# A helical minibinder for a Yersinia DUF1493 family protein

Target, a DUF1493 family protein from Yersinia: MVTDSDIEQRVIELFKKELPLVTTITFKKIPIKVDSVLQENFDFEDISDAADSYFKVFEVNYDNFDWRNYFPWKGKGFFSSKDPIQDKKPLTIRMFVESAKAGRWLYD

Starting binder, 69 residues: MTKEEKIEAREKTIEITEAQIAFHKSLIEAAKEGVLDDPEGLETMKIVYKQLQKKLKRLRNKIIKLLNQ

Co-folded model of the target and the binder:
Amino acid sequence: MVTDSDIEQRVIELFKKELPLVTTITFKKIPIKVDSVLQENFDFEDISDAADSYFKVFEVNYDNFDWRNYFPWKGKGFFSSKDPIQDKKPLTIRMFVESAKAGRWLYD
Amino acid sequence: MTKEEKIEAREKTIEITEAQIAFHKSLIEAAKEGVLDDPEGLETMKIVYKQLQKKLKRLRNKIIKLLNQ
Repeated sequence: MVTDSDIEQRVIELFKKELPLVTTITFKKIPIKVDSVLQENFDFEDISDAADSYFKVFEVNYDNFDWRNYFPWKGKGFFSSKDPIQDKKPLTIRMFVESAKAGRWLYD
Repeated sequence: MTKEEKIEAREKTIEITEAQIAFHKSLIEAAKEGVLDDPEGLETMKIVYKQLQKKLKRLRNKIIKLLNQ
């Protein structure tokens, strides 16, 4: 019998395994936090590869899942210091955790 | 997105990934020559370098699959 606590930890560990190491400019490792916005540190290819593994392993119904809600994510321009205003939803590991507990994607 | 749009987006990602690979390779070579004295940073650079190479291979394979559809 798999508990909700076990599901949460297993989802977190999957994303830590599947997502690449990200570093600061001085090559210090940036830890993956469950509430951090994934699009800030990872591109679409990295996130979609990790999510594909997640949907297979946890057998979550993804009929409601649409990448167009989350991408494209705006990066800083080459000559800009300002963070862009995003018109897409943030995506976090917690969203994957809660969806695994429910057996289906919870966020439209 | 159309097949052609998916291919174009991945080609742009490949160009970025190739630039990142070249950058990390140059830093690793500088560290090996003793220009940079940061053994933890060197190990981290090598991990990132290997991840980027794997990503490039996956991107190329995804384009090949799209071309075969």

The site on the target has two parts. A loop region presents L19, P20, L21, T23, T26, F27, K28 and K29, mixing hydrophobic side chains with lysines. An acidic patch consists of loop residue D43 and helical residues E45, D46 and D49. The binder meets both with its two helices, chiefly helix 2.

All structures and outcomes here are computed, and no binding has been measured. Each variant is made from the baseline, the best design up to that point, and compared with it. Mutations always refer to the binder.

## The target loop and the acidic patch

T44→N, in helix 2, is favored by the calculation. The threonine only grazes target L21, T23, F27 and K29, whereas the asparagine settles against L21 and K29 and hydrogen-bonds to the backbone of F27. Its amide probably reaches a polar backbone group that the shorter threonine cannot use. N44 joins the baseline.

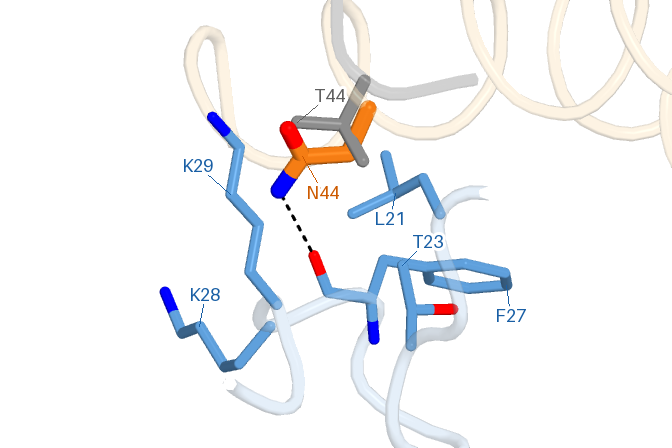
T44→N beside target L21, F27 and K29, with the old side chain in gray, the new one in orange and target residues in blue. In every panel, a dashed line is a polar contact in that particular model; the text follows the consensus of the predictions, so the two can differ.

With K62→Q, further along helix 2, predicted affinity falls sharply. The lysine forms salt bridges with target E45 and D49, while the neutral glutamine only brushes D49. Binder R10 also loses its hold on E45, and a new hydrogen bond and packing from binder T13 to that glutamate do not compensate. The acidic patch appears to need a positive charge here, and K62 stays.

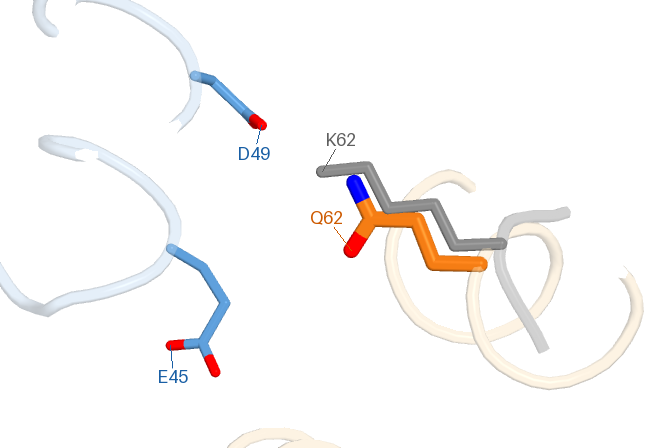
K62→Q with target E45 and D49.

## Around target F27 and L21

The modelled interface improves with H24→Y/L27→V/G41→A. In helix 1, Y24 lies against target F27, which the histidine did not consistently reach, while the smaller V27 mostly withdraws from that ring. A41, in helix 2, lightly touches target T26 and F27. Elsewhere, binder F23 gains contact with F27 and binder E40 forms a salt bridge to target K28. Aromatic packing around the phenylalanine is a plausible cause, but no single mutation can be credited. All three are carried forward.

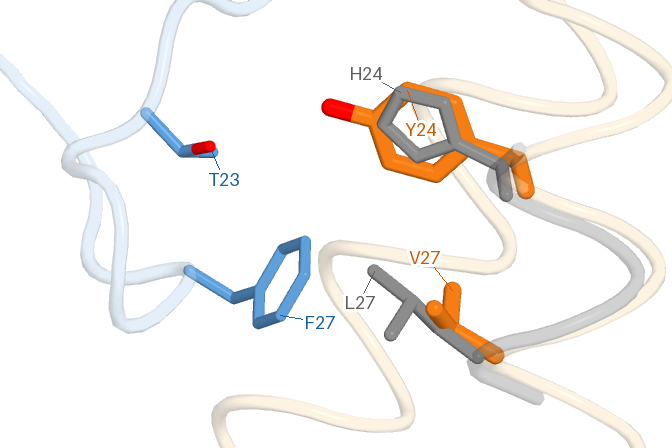
H24→Y and L27→V near target T23 and F27.

V27→D/E40→Y/V48→L is strongly disfavored by the calculation. The binder can no longer be placed reliably, so its new contacts are unknown. The variant puts a carboxylate near target F27, removes the acid paired with K28 and enlarges the helix 2 residue resting on L21. Any of these could be responsible, and none is kept.

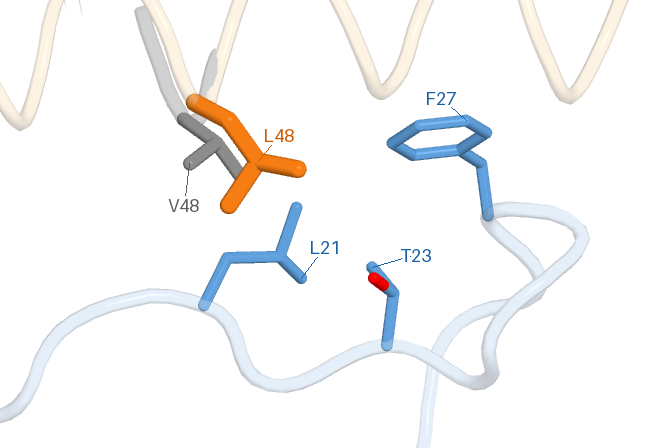
V48→L with target L21, T23 and F27.

Predicted affinity falls with Y24→H/A41→V/R58→M. V41 makes fuller contact than alanine, reaching target F27 and K28, but H24 only skims F27. In helix 2, M58 cannot replace the arginine's salt bridge to target D49, and binder E40 loses its link to K28. These losses seem to outweigh the added packing, and the baseline stands.

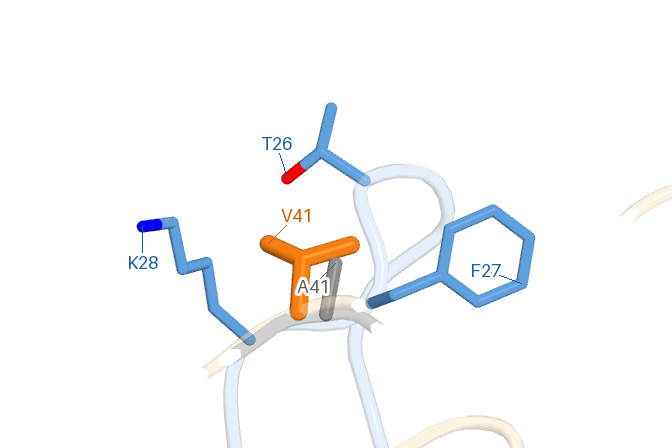
A41→V with target T26, F27 and K28.

With V48→W alone, the modelled interface deteriorates badly. The tryptophan retains the valine's contact with target L21, hydrogen-bonds to that residue's backbone and reaches target T23. However, binder F23 comes away from target F27, and binder Q51 loses its packing against L21. The large ring probably displaces its neighbors, which would also fit the poor result of the variant containing L48. V48 remains.

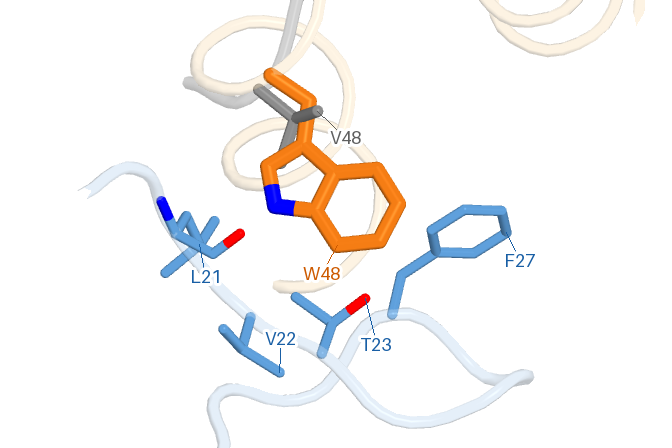
V48→W among target L21, V22, T23 and F27.

## The end of helix 2 and the acidic patch

L67→K leaves predicted affinity essentially unchanged. Neither side chain engages the target from this position near the end of helix 2, so the added charge has no partner there. The baseline keeps L67.

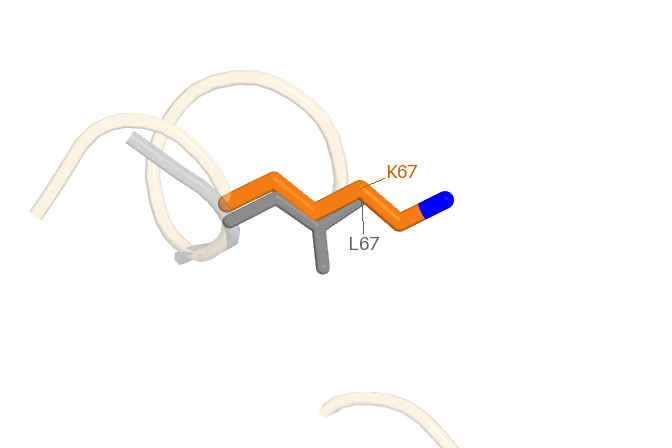
L67→K, with no target residue close enough to be drawn.

The calculation heavily disfavors R10→N/V27→Y/K62→N. Y27 makes closer contact with target F27 than the valine does, but N10, in helix 1, is left at the fringe of target E45, and N62 engages neither E45 nor D49. Losing the salt bridges of both basic residues is the likely cost, and it obscures any benefit from Y27. The variant is set aside.

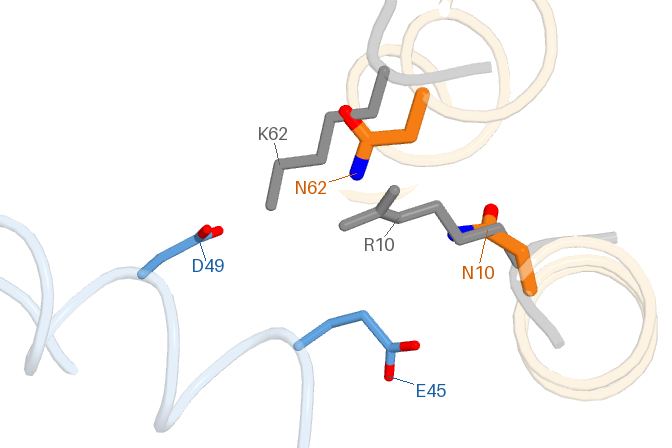
K62→N and R10→N with target E45 and D49.

K62→Y lowers predicted affinity. The tyrosine finds no lasting contact in place of the salt bridges to target E45 and D49. Binder T13 gains packing against E45 while binder R10 loses it. As with glutamine, the missing charge is the likely cause, though the contacts do not clearly explain why this penalty is milder. K62 is retained.

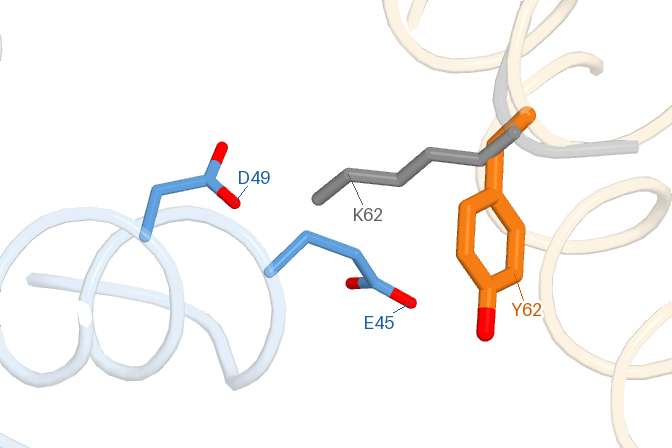
K62→Y with target E45 and D49.

## The middle of helix 2, by target P20 and L21

The calculation is about indifferent to Q51→E. The glutamate preserves the contact with target P20 and the hydrogen bond to the backbone of L21, giving up only the packing against L21. A polar side chain of the same length seems able to do much the same job, even when charged. Q51 stays in the baseline.

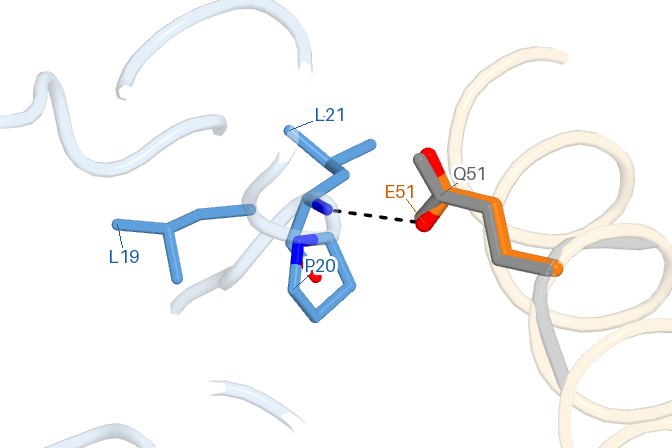
Q51→E with target L19, P20 and L21.

The modelled interface deteriorates with A41→M/Q51→Y/L59→V. M41 spreads across target T26, F27 and K28, and V59, in helix 2, still lies against target E45 as the leucine did. Y51 keeps P20 but trades L21 for packing and a hydrogen bond with target D46. Losing the backbone bond to L21 may matter, but the contacts do not single out a cause. None of the three is adopted.

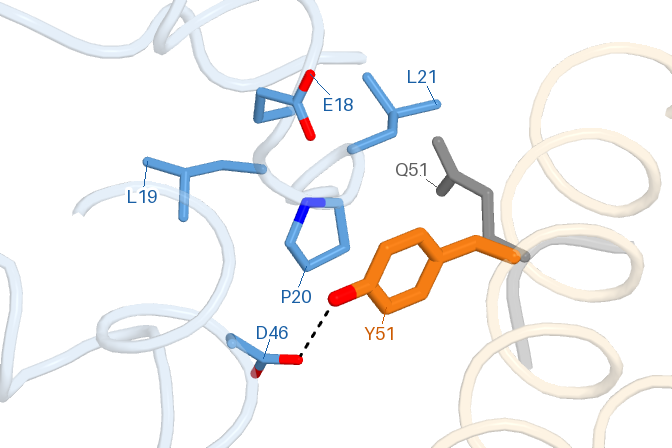
Q51→Y with target P20, L21 and D46 among the surrounding residues.

Predicted affinity drops steeply with V27→P/Q51→M/K62→M, and the model finds no dependable binding arrangement. Proline may distort helix 1, M51 lacks the amide that bonds to target L21, and M62 lacks the charge that pairs with E45 and D49. Their shares cannot be separated, and the baseline is unchanged.

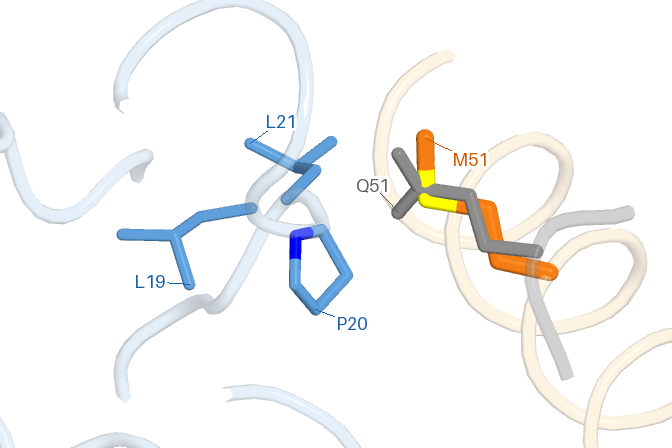
Q51→M with target L19, P20 and L21.

## Target K28, the acidic patch and outlying binder positions

Y24→F/D38→L/R58→V is disfavored by the calculation. F24 meets target F27 much as the tyrosine does. In the loop between the binder's helices, however, L38 gives up the aspartate's salt bridge to target K28, and binder E40 loses its own as well. V58 no longer reaches target D49. The lost charge pairs are a likelier cause than the missing hydroxyl, and the variant is dropped.

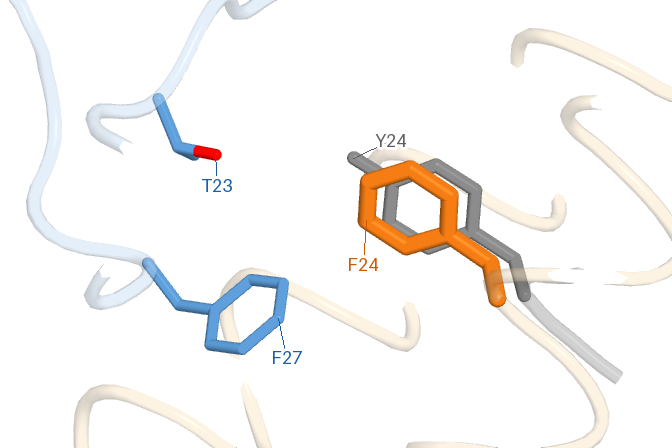
Y24→F with target T23 and F27.

K12→L makes no appreciable difference to the modelled interface. This helix 1 position has no persistent contact with the target as either lysine or leucine, so removing its charge breaks no salt bridge to the target. The baseline keeps K12.

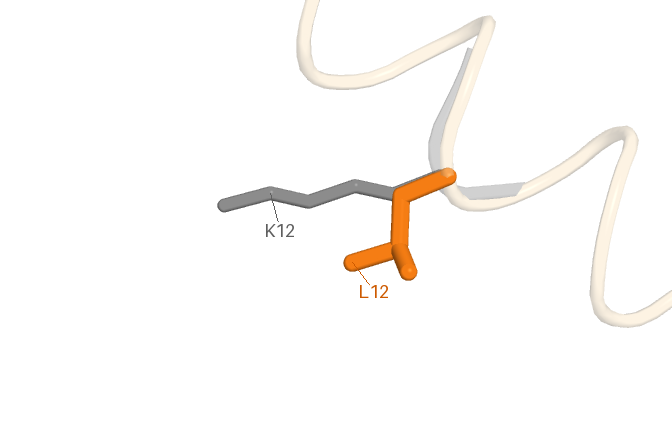
K12→L, with no target residue near enough to appear.

With E40→Y/V48→Y/K55→Y, predicted affinity falls a long way, and the binder's placement becomes too uncertain to read contacts from. In the baseline, E40 pairs with target K28, V48 rests on L21, and K55, also in helix 2, bridges D43 and D46. The tyrosines remove both charges and add bulk at position 48, where tryptophan also fares poorly. Crowding and lost salt bridges may both contribute, and nothing is carried forward.

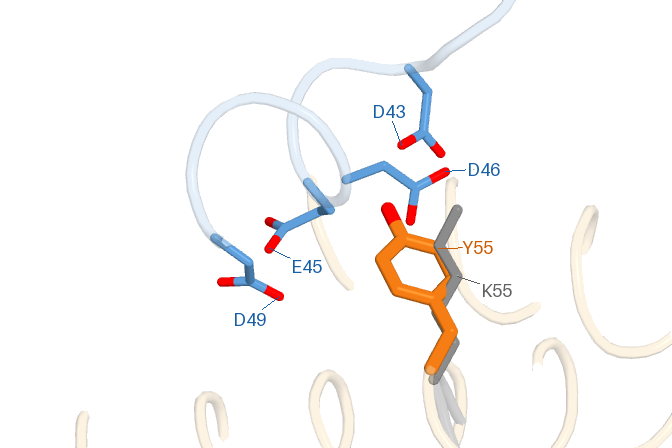
K55→Y with target D43, E45, D46 and D49, the variant laid onto the baseline's pose.

The calculation disfavors T2→S/R10→L/N44→I. Position 2, near the binder's N-terminus, stays clear of the target. L10 still lies against target E45 but cannot form a salt bridge. I44 contacts target F27 and K29 but loses L21 and the hydrogen bond to the F27 backbone, and binder D38 and E40 both let go of K28. Hydrophobic contact seems a poor substitute for these polar interactions, so the baseline holds.

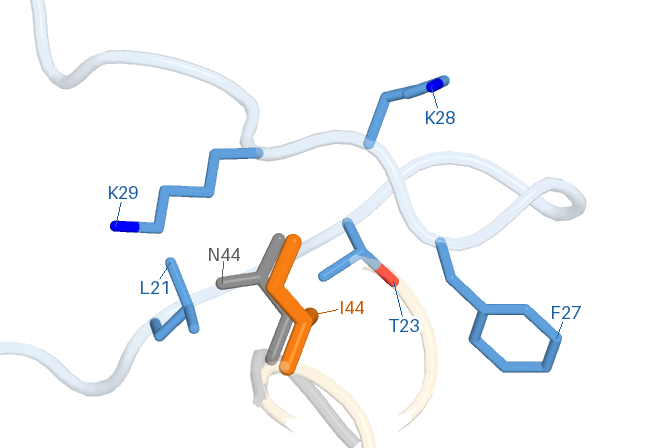
N44→I with target L21, F27, K28 and K29.

D38→W, in the binder's loop, makes the modelled interface deteriorate. The tryptophan only glances off target T26 and F27, while the salt bridges to K28 from both position 38 and binder E40 disappear. Together with the variant containing L38, this suggests that the aspartate both pairs with K28 and helps maintain the neighboring bridge. D38 stays.

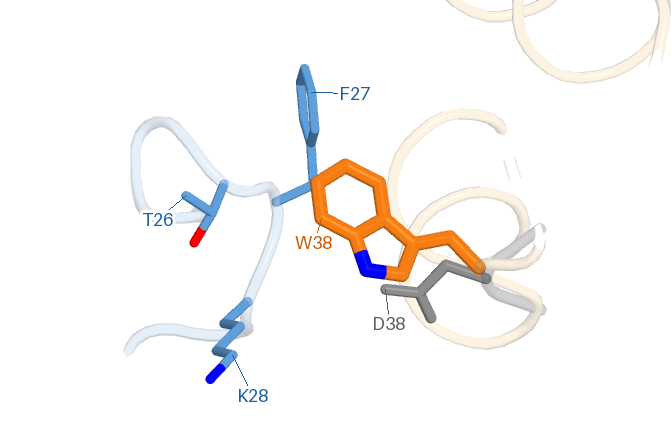
D38→W with target T26, F27 and K28.

## The complete interface

The best design overall carries H24→Y/L27→V/G41→A/T44→N. The calculation strongly favors it over the starting binder, and its interface is predicted with confidence.

Final binder: MTKEEKIEAREKTIEITEAQIAFYKSVIEAAKEGVLDDPEALENMKIVYKQLQKKLKRLRNKIIKLLNQ

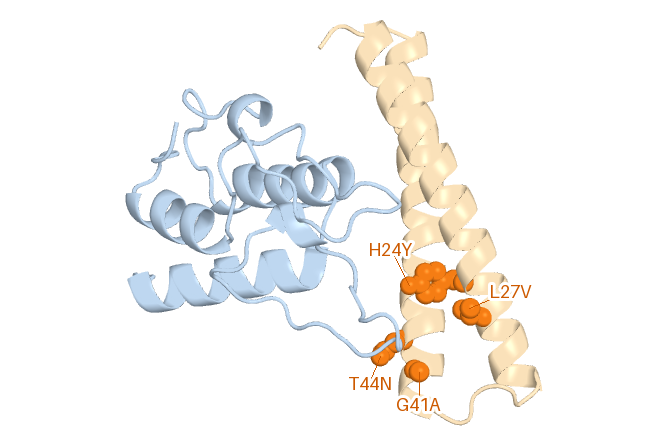
The whole final complex, with the target in pale blue, the binder in pale orange and side chains that differ from the start as orange spheres.

At the target's loop, the predictions favor close packing combined with backbone hydrogen bonds. Binder F23, Y24 and M45 surround target F27 with aromatic and hydrophobic side chains, while I47 and V48 cover L21. Position 48 does best with compact valine, since every variant with a larger residue there fares far worse. Asparagine at 44 bonds to the backbone of target F27, and glutamine or glutamate at 51 to that of L21.

Around the charged residues, the predictions favor opposite charges. Binder R10, K55, R58 and K62 face the target's acidic patch, with L59 against E45, and binder D38 and E40 pair with target K28. The evidence is most direct for K62 and D38, which are also mutated singly. Binder positions 12 and 67 tolerate the substitutions tried. The changes to avoid, by these predictions, are neutralizing a salt-bridging residue and adding bulk that gains local contact at the expense of neighboring interactions.